The target is a putative Fis-like DNA-binding protein from Gammaproteobacteria.

Target sequence: MTLDASHHQGILDHYVAHEAGREPLRDCVREAVEHYFAQMSDHDISGLYQMVISETEQPLLETVMLQTRGNQSKAAQILGISRSTLRKKLAQYDLD

Starting nanobody, numbered sequentially rather than by an antibody scheme: EVQLVESGGGLVQAGGSLRLSCVASGITLGKKYLAWYRQPPGNERDWVATIIGGSTLYADSVKGRFTVSRDNAKNTLYLQMNSLEPEDTATYYCWDKKYDIWGQGTLVTVSS

The predicted pose of the binder on its target:
């Protein structure tokens, strides 16, 4: 099944907001970042971008790898990235 | 050298529980893509469960009864098997995707 970017976004918004207490992905990220700032009384903040990206990207990679039964070529196709990029990201997170 | 060694198999009554262990040496299991498979007597090897990072997936036949986990301090992958049925009788193998290596297997026999 081939889906374009706007179709994928519509599915994600619908699915995430389907259950009681579930939020669109962008709201989950906003809340997490707001909570992070609320916990920091003296904001010597560094690395927030990488922290947020890794917290989102890692479970995405894990889930697609599970759904493709470890097939990296199929996982890369679903993610819309090259196989070499996927291999690099998996190694980055020690998932390879 | 790299080895996976399964243990914890044995004879158990239907409805019982077992916990299988797969101890790795020569590699660190970490967050890697690891799986349990099983081979019933006279049949092909069937997928049971997979873990990668903090995410897991199970075959429909074992969902709700089996739980895969890992303990990095012991470099060990576990399969907790509850509510065992005679159909779960098989040799169970752990598999490391990166190195494409299997353990020797551990036999589970579930009697009625």
């Amino acid at each position: 099944m081939t889906l374009d970017a706007s179709h994928h976004q519509g599915i994600l918004d619908h699915y995430v907001a389907h259950e009681a207490g579930r939020e669109p992905l962008r709201d989950c990220v906003r809340e997490a970042v707001e909570h992070y700032f609320a916990q920091m009384s003296d904001h010597d903040i560094s690395g927030l971008y990488q922290m947020v990206i890794s917290e989102t990207e890692q479970p995405l990679l894990e889930t697609v790898m599970l759904q493709t039964r470890g097939n990296q070529s199929k996982a890369a196709q679903i993610l819309g990235i090259s196989r070499s990029t996927l291999r690099k990201k998996l190694a980055q997170y020690d998932l390879d | 050298e790299v080895q996976l060694v399964e243990s914890g198999g044995g004879l158990v009554q239907a409805g019982g529980s077992l916990r299988l262990s797969c101890v790795a040496s020569g590699i660190t299991l970490g967050k890697k893509y690891l799986a349990w498979y099983r081979q019933p007597p006279g049949n092909e090897r069937d997928w049971v469960a997979t873990i990668i990072g903090g995410s897991t997936l199970y075959a429909d036949s074992v969902k709700g009864r089996f739980t895969v986990s890992r303990d990095n301090a012991k470099n060990t992958l576990y399969l907790q098997m509850n509510s065992l049925e005679p159909e779960d009788t098989a040799t169970y193998y752990c598999w490391d995707k990166k190195y494409d290596i299997w353990g020797q297997g551990t036999l589970v026999t579930v009697s009625s």

All structures here are computed, and every verdict on binding comes from scoring a predicted interface, not from measurement.

## Candidate 1

Gly54→Glu + Ser55→Tyr alters two binder CDR2 residues that hydrogen-bond to target Glu62, the glycine through its backbone. The pair is predicted to diminish binding greatly, so the starting design remains the template. No reliable complex emerges. Repulsion from Glu62 or crowding of the loop could be responsible.

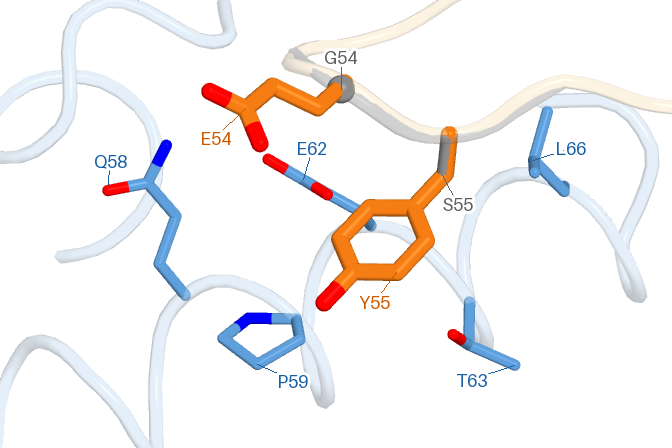
Gly54→Glu + Ser55→Tyr is overlaid on the template pose near target Glu62, with old side chains gray, new ones orange and target residues blue. In every panel, a dashed line is a polar contact in that particular model; the discussion ignores those that don't recur across predictions.

## Candidate 2

In CDR3, Lys97→Asn replaces a residue that rests against target Gly70 and hydrogen-bonds to its backbone. Predicted affinity is essentially unchanged, and the template stays. Asn97 only grazes target Met65, Gly70 and Gln72, and binder Lys32 loses its bond to the backbone of target Asp96. These hydrogen bonds appear dispensable.

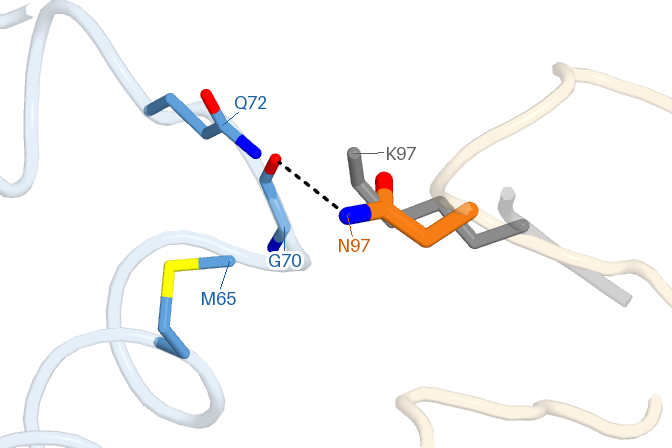
Lys97→Asn is shown with target Met65, Gly70 and Gln72.

## Candidate 3

Thr56→Pro changes a CDR2 residue that just brushes target Leu66. The result is a large predicted loss. The binder cannot be placed with confidence, which so faint a contact does not explain. Proline restricts the backbone and may distort the surrounding loop.

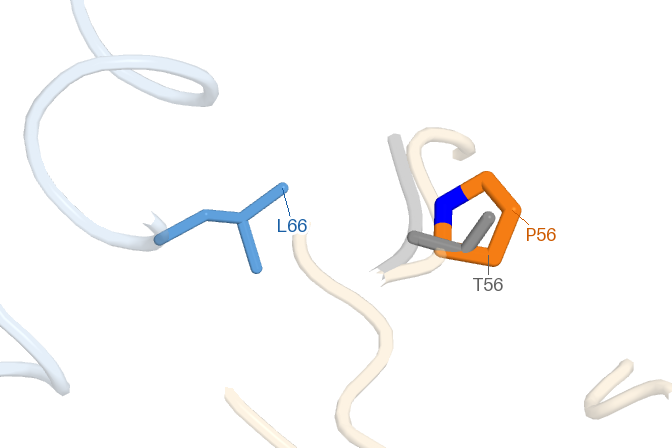
Thr56→Pro is overlaid on the template pose beside target Leu66.

## Candidate 4

Tyr33→Glu removes a CDR1 residue that lies against target Met65, Arg69 and Gly70 and hydrogen-bonds to the backbones of Arg69 and Gly70. Predicted affinity decreases sharply. The model finds no dependable binding mode, possibly because a carboxylate is costly to bury beside methionine and backbone carbonyls.

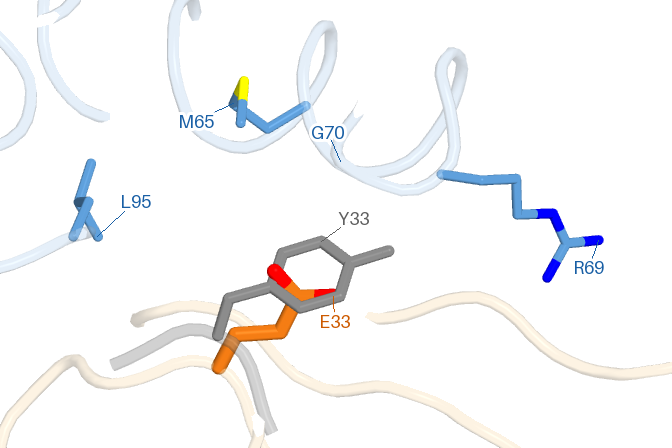
Tyr33→Glu is shown with target Met65, Arg69 and Gly70.

## Candidate 5

Leu57→Phe + Lys98→Tyr places aromatic rings at a CDR2 contact with target Leu66 and a CDR3 contact with target Asp96, respectively. This candidate is far inferior by the score. Its pose is uncertain, and extra bulk near Leu66 cannot be separated from lost positive charge near Asp96 as a cause.

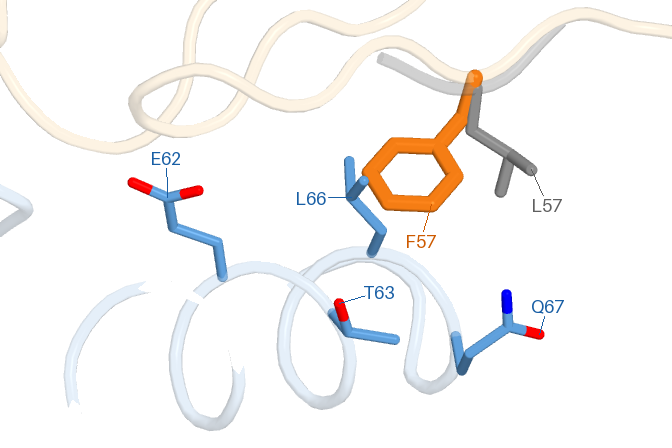
Leu57→Phe is overlaid on the template pose near target Leu66 and Gln67.

## Candidate 6

Ser55→Lys exchanges the small CDR2 residue that touches and hydrogen-bonds to target Glu62 for a long cation. A large predicted loss follows. No convincing complex forms despite the complementary charge, suggesting that fit within this loop matters more than charge pairing.

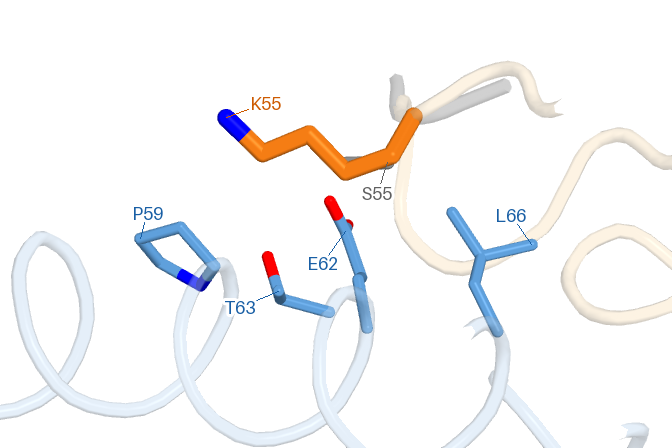
Ser55→Lys is overlaid on the template pose near target Glu62 and Leu66.

## Candidate 7

Ser55→Lys + Leu57→Ser alters the CDR2 contacts with target Glu62 and Leu66 together. Predicted affinity decreases relative to the template. Lys55 lies against Glu62 and Leu66 without serine's hydrogen bond, Ser57 still meets Leu66, and binder Lys32 loses its bond to the target Asp96 backbone. The penalty is milder than for Lys55 alone, perhaps because a smaller residue 57 leaves room for the lysine.

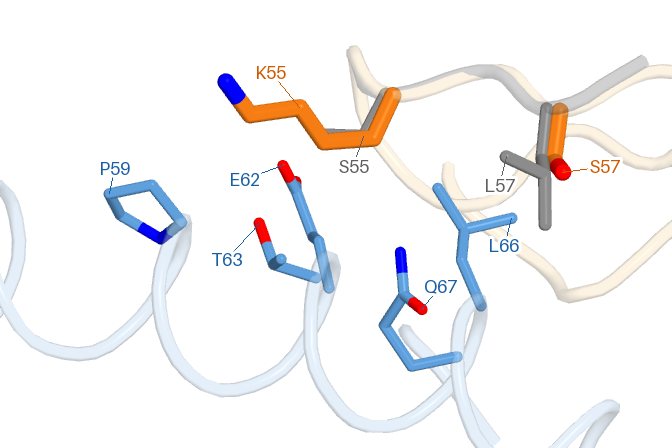
Ser55→Lys + Leu57→Ser is shown with target Glu62, Leu66 and Gln67.

## Candidate 8

Tyr33→Asn puts a short, neutral amide where the CDR1 ring covers target Met65, Arg69 and Gly70. The change is predicted to diminish binding severely. As with glutamate, the binder's placement is unresolved, which points to lost nonpolar surface rather than negative charge alone.

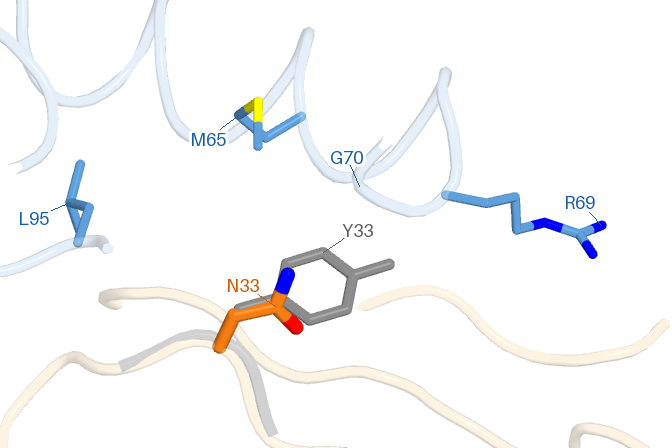
Tyr33→Asn is shown with target Met65, Arg69 and Gly70.

## Candidate 9

Lys32→His + Tyr33→Val replaces both that CDR1 ring and the adjacent lysine, which forms salt bridges with target Asp94 and Asp96. The candidate is about level with the template by the score and is not retained. His32 contacts target Asp96 and Val33 contacts target Gly70. Binder Leu57 now reaches target Gln67, while binder Lys97 loses its bond to Gly70. Valine may preserve enough nonpolar character at position 33, although the histidine's contribution is unknown.

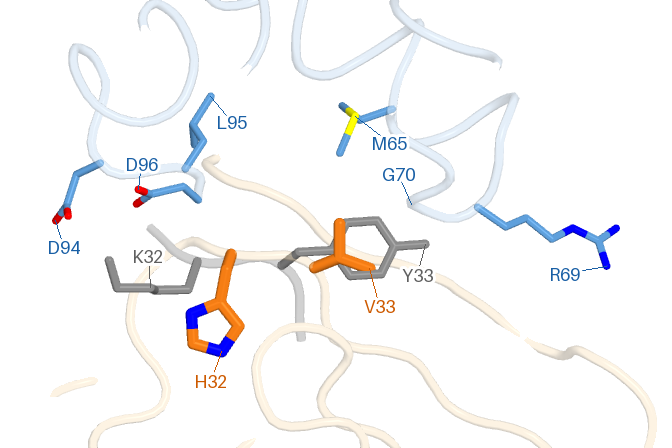
Lys32→His + Tyr33→Val is shown with target Met65, Gly70, Asp94 and Asp96.

## Candidate 10

Lys97→Arg keeps the positive charge of the CDR3 residue bonded to the backbone of target Gly70. It is predicted to boost binding, and this candidate becomes the template. Arg97 gives up the hydrogen bond but spreads across target Met65, Gly70 and Gln72. Its long side chain and flat guanidinium group probably cover surface that asparagine only skims.

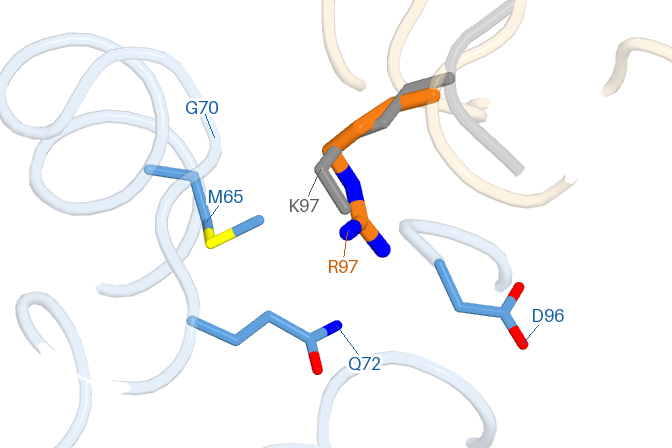
Lys97→Arg is shown with target Met65, Gly70 and Gln72.

## Candidate 11

Lys32→Tyr removes the CDR1 cation paired with target Asp94 and Asp96. Against the new template, predicted affinity decreases steeply. Tyr32 leans on target Leu95 and Asp96 without salt bridges. Also lost are the bond from binder Tyr33 to target Gly70, the contact of binder Arg97 with target Met65, and the salt bridge from binder Lys98 to Asp96. Because histidine is tolerated in candidate 9, disruption by the larger ring may matter alongside charge.

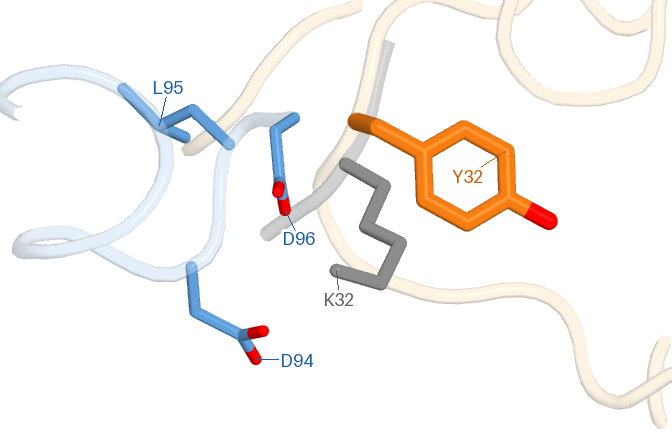
Lys32→Tyr is shown with target Asp94, Leu95 and Asp96.

## Candidate 12

Gly53→Asn adds a side chain where CDR2 lightly meets target Glu62 and Leu95. The predicted loss is large. Asn53 hydrogen-bonds to Glu62, but binder Gly54 loses its backbone bond to that residue and binder Ser55 no longer rests on it. The new bond seems to displace a more favorable arrangement.

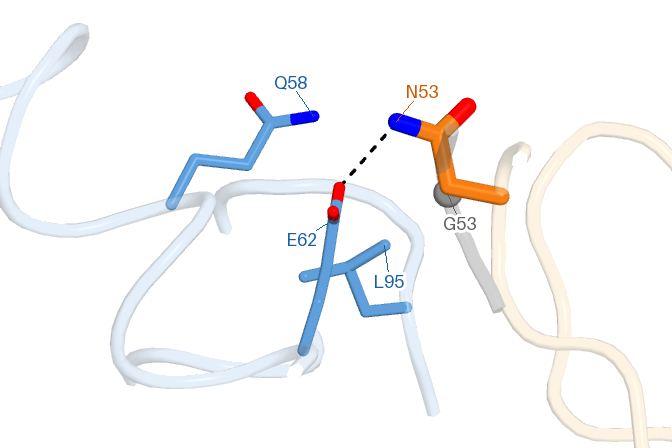
Gly53→Asn is shown with target Gln58, Glu62 and Leu95.

## Candidate 13

Gly53→Ala adds only a methyl group at the same site near target Glu62 and Leu95. By the score, it is far inferior to the template. Ala53 touches Glu62, but the Gly54 backbone bond again disappears, as does the salt bridge from binder Lys32 to target Asp94. The loop may need glycine's small size or backbone freedom.

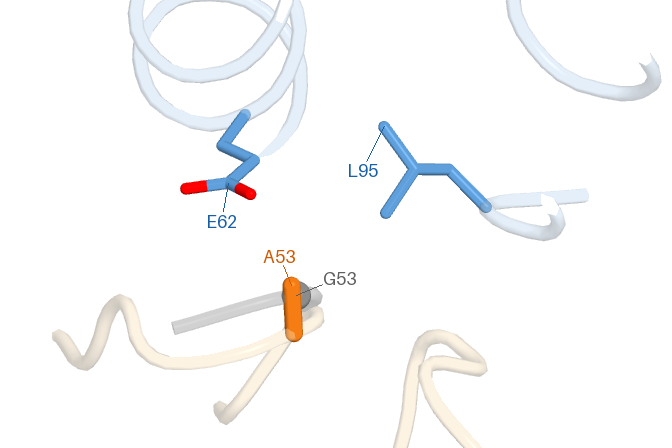
Gly53→Ala is shown with target Glu62 and Leu95.

## Candidate 14

Lys31→Leu + Tyr33→Glu makes two changes in CDR1. In the template, Lys31 hydrogen-bonds to target Gln58 and touches Asp94, while Tyr33 covers target Met65, Arg69 and Gly70. The combination is predicted to diminish binding greatly. It yields no trustworthy pose, but neither does Glu33 alone on the earlier template, so the effect of Leu31 is unknown.

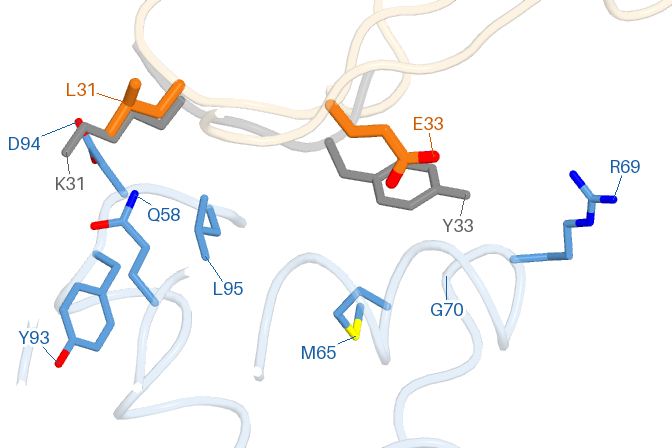
Lys31→Leu + Tyr33→Glu is shown with target Gln58, Met65, Arg69, Gly70 and Asp94.

## Candidate 15

Gly53→His introduces a ring at the CDR2 glycine that skims target Glu62 and Leu95. Predicted affinity decreases drastically. No settled complex is obtained, consistent with the inference from alanine and asparagine that this position accommodates side chains poorly.

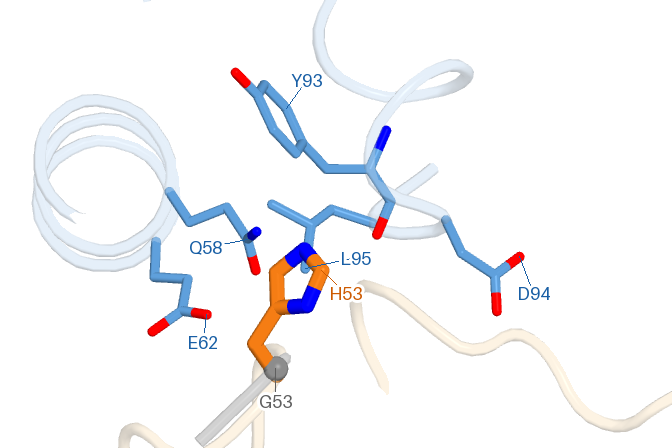
Gly53→His is overlaid on the template pose near target Gln58, Glu62 and Leu95.

## Candidate 16

Gly30→Asn + Tyr99→Arg changes a CDR1 residue in faint contact with target Asp94 and a CDR3 residue with no persistent target contact. The pair gives a predicted gain, and both changes enter the template. Asn30 hydrogen-bonds to Asp94, while Arg99 finds no stable partner. Binder Lys31 gains contact with target Leu95, and binder Tyr33 stops packing against target Arg69. The new bond may help, as may added positive charge attracting the target's acidic C-terminus, but neither change is tested alone.

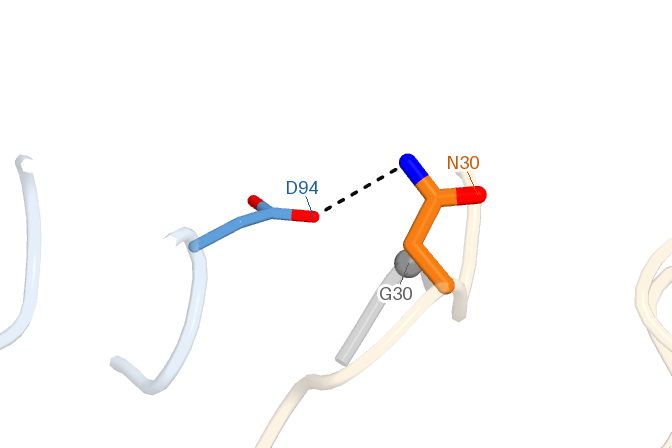
Gly30→Asn is shown with target Asp94.

## Candidate 17

Tyr58→Glu puts a negative charge at a binder CDR2 position that does not consistently touch the target. Predicted affinity holds roughly steady, and the template is kept. Glu58 likewise makes no lasting contact, which may explain the tolerance. Hydrogen bonds from binder Asn30 to target Asp94 and from binder Lys31 to target Gln58 vanish at little apparent cost.

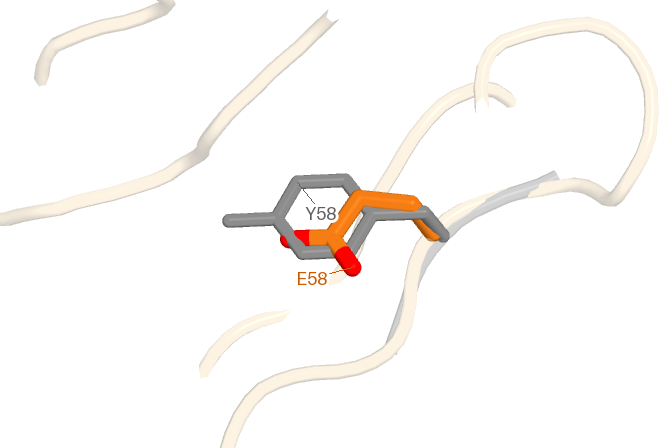
Tyr58→Glu is shown with no target residue near enough to draw.

## Candidate 18

Thr50→Ser trims a methyl group from a CDR2 residue that presses against target Leu66. Predicted affinity increases, and the change is carried into the template. Ser50 scarcely reaches Leu66, but binder Tyr33 now packs against target Leu66 and Arg69, and binder Lys32 bonds to the target Asp96 backbone. Binder Asn30, Lys31 and Tyr33 lose hydrogen bonds to target Asp94, Gln58 and Arg69, respectively. The smaller residue may let the tyrosine settle more closely, outweighing those losses.

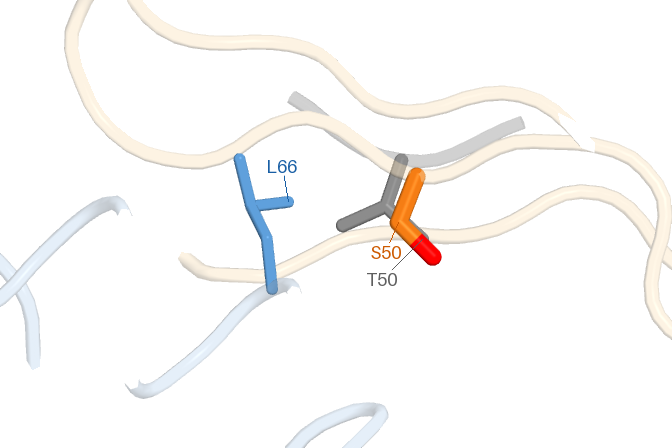
Thr50→Ser is shown with target Leu66.

## Candidate 19

Lys32→Asn + Leu57→Trp replaces the CDR1 lysine bridging target Asp94 and Asp96 and the CDR2 leucine on target Leu66 and Gln67. The candidate is inferior by the score and is set aside. Asn32 touches Asp96 without salt bridges, and Trp57 keeps only Leu66. Binder Arg97 trades contact with target Met65 for hydrogen bonds to target Gly70 and Gln72. Lost charge pairing, added bulk or both could underlie the result.

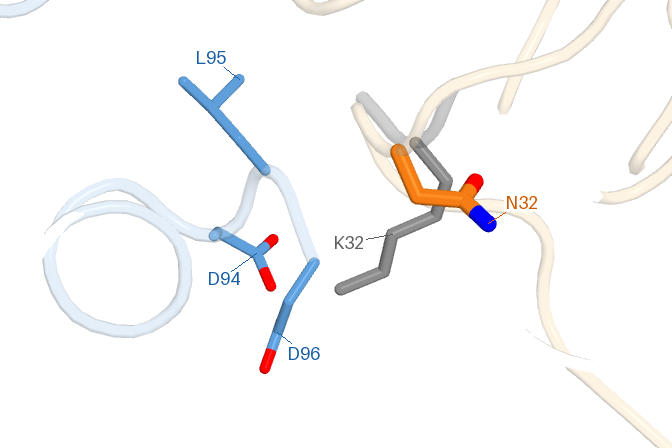
Lys32→Asn is shown with target Asp94, Leu95 and Asp96.

## Final design and target preferences

The best design is candidate 18, which carries Gly30→Asn + Thr50→Ser + Lys97→Arg + Tyr99→Arg. It is far superior to the starting nanobody by the score, and its interface is predicted with confidence.

Final sequence: EVQLVESGGGLVQAGGSLRLSCVASGITLNKKYLAWYRQPPGNERDWVASIIGGSTLYADSVKGRFTVSRDNAKNTLYLQMNSLEPEDTATYYCWDRKRDIWGQGTLVTVSS

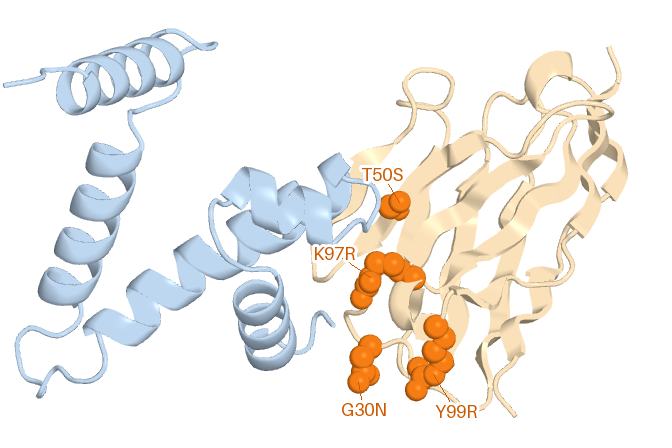
The whole final complex shows the target in pale blue, the binder in pale orange and side chains that differ from the start as orange spheres.

The predictions favor close, largely nonpolar packing over target Met65, Leu66 and the adjoining Arg69 and Gly70. Binder Tyr33, Ile52, Leu57 and framework Trp47 supply it, with a small serine preferred at position 50 and a long arginine at 97 extending coverage to target Gln72. Short polar or acidic residues at binder position 33 are disfavored. Aromatic residues at 57 appear only in paired changes with predicted losses, so the evidence against them is weaker.

At target Glu62, the predictions favor a compact binder loop of Gly53, Gly54 and Ser55, which offers backbone and hydroxyl hydrogen bonds. They argue against a side chain at 53, large residues at 55 and proline at 56.

At target Asp94 and Asp96, they favor a positively charged CDR1, with Lys31 alongside and Lys32 forming salt bridges. Histidine at binder position 32 is tolerated in one pairing, whereas tyrosine is strongly disfavored. Binder Asn30 and Arg99 are supported only as a pair. Throughout, the predictions tend to favor preserving the loops' fit over adding an individual hydrogen bond.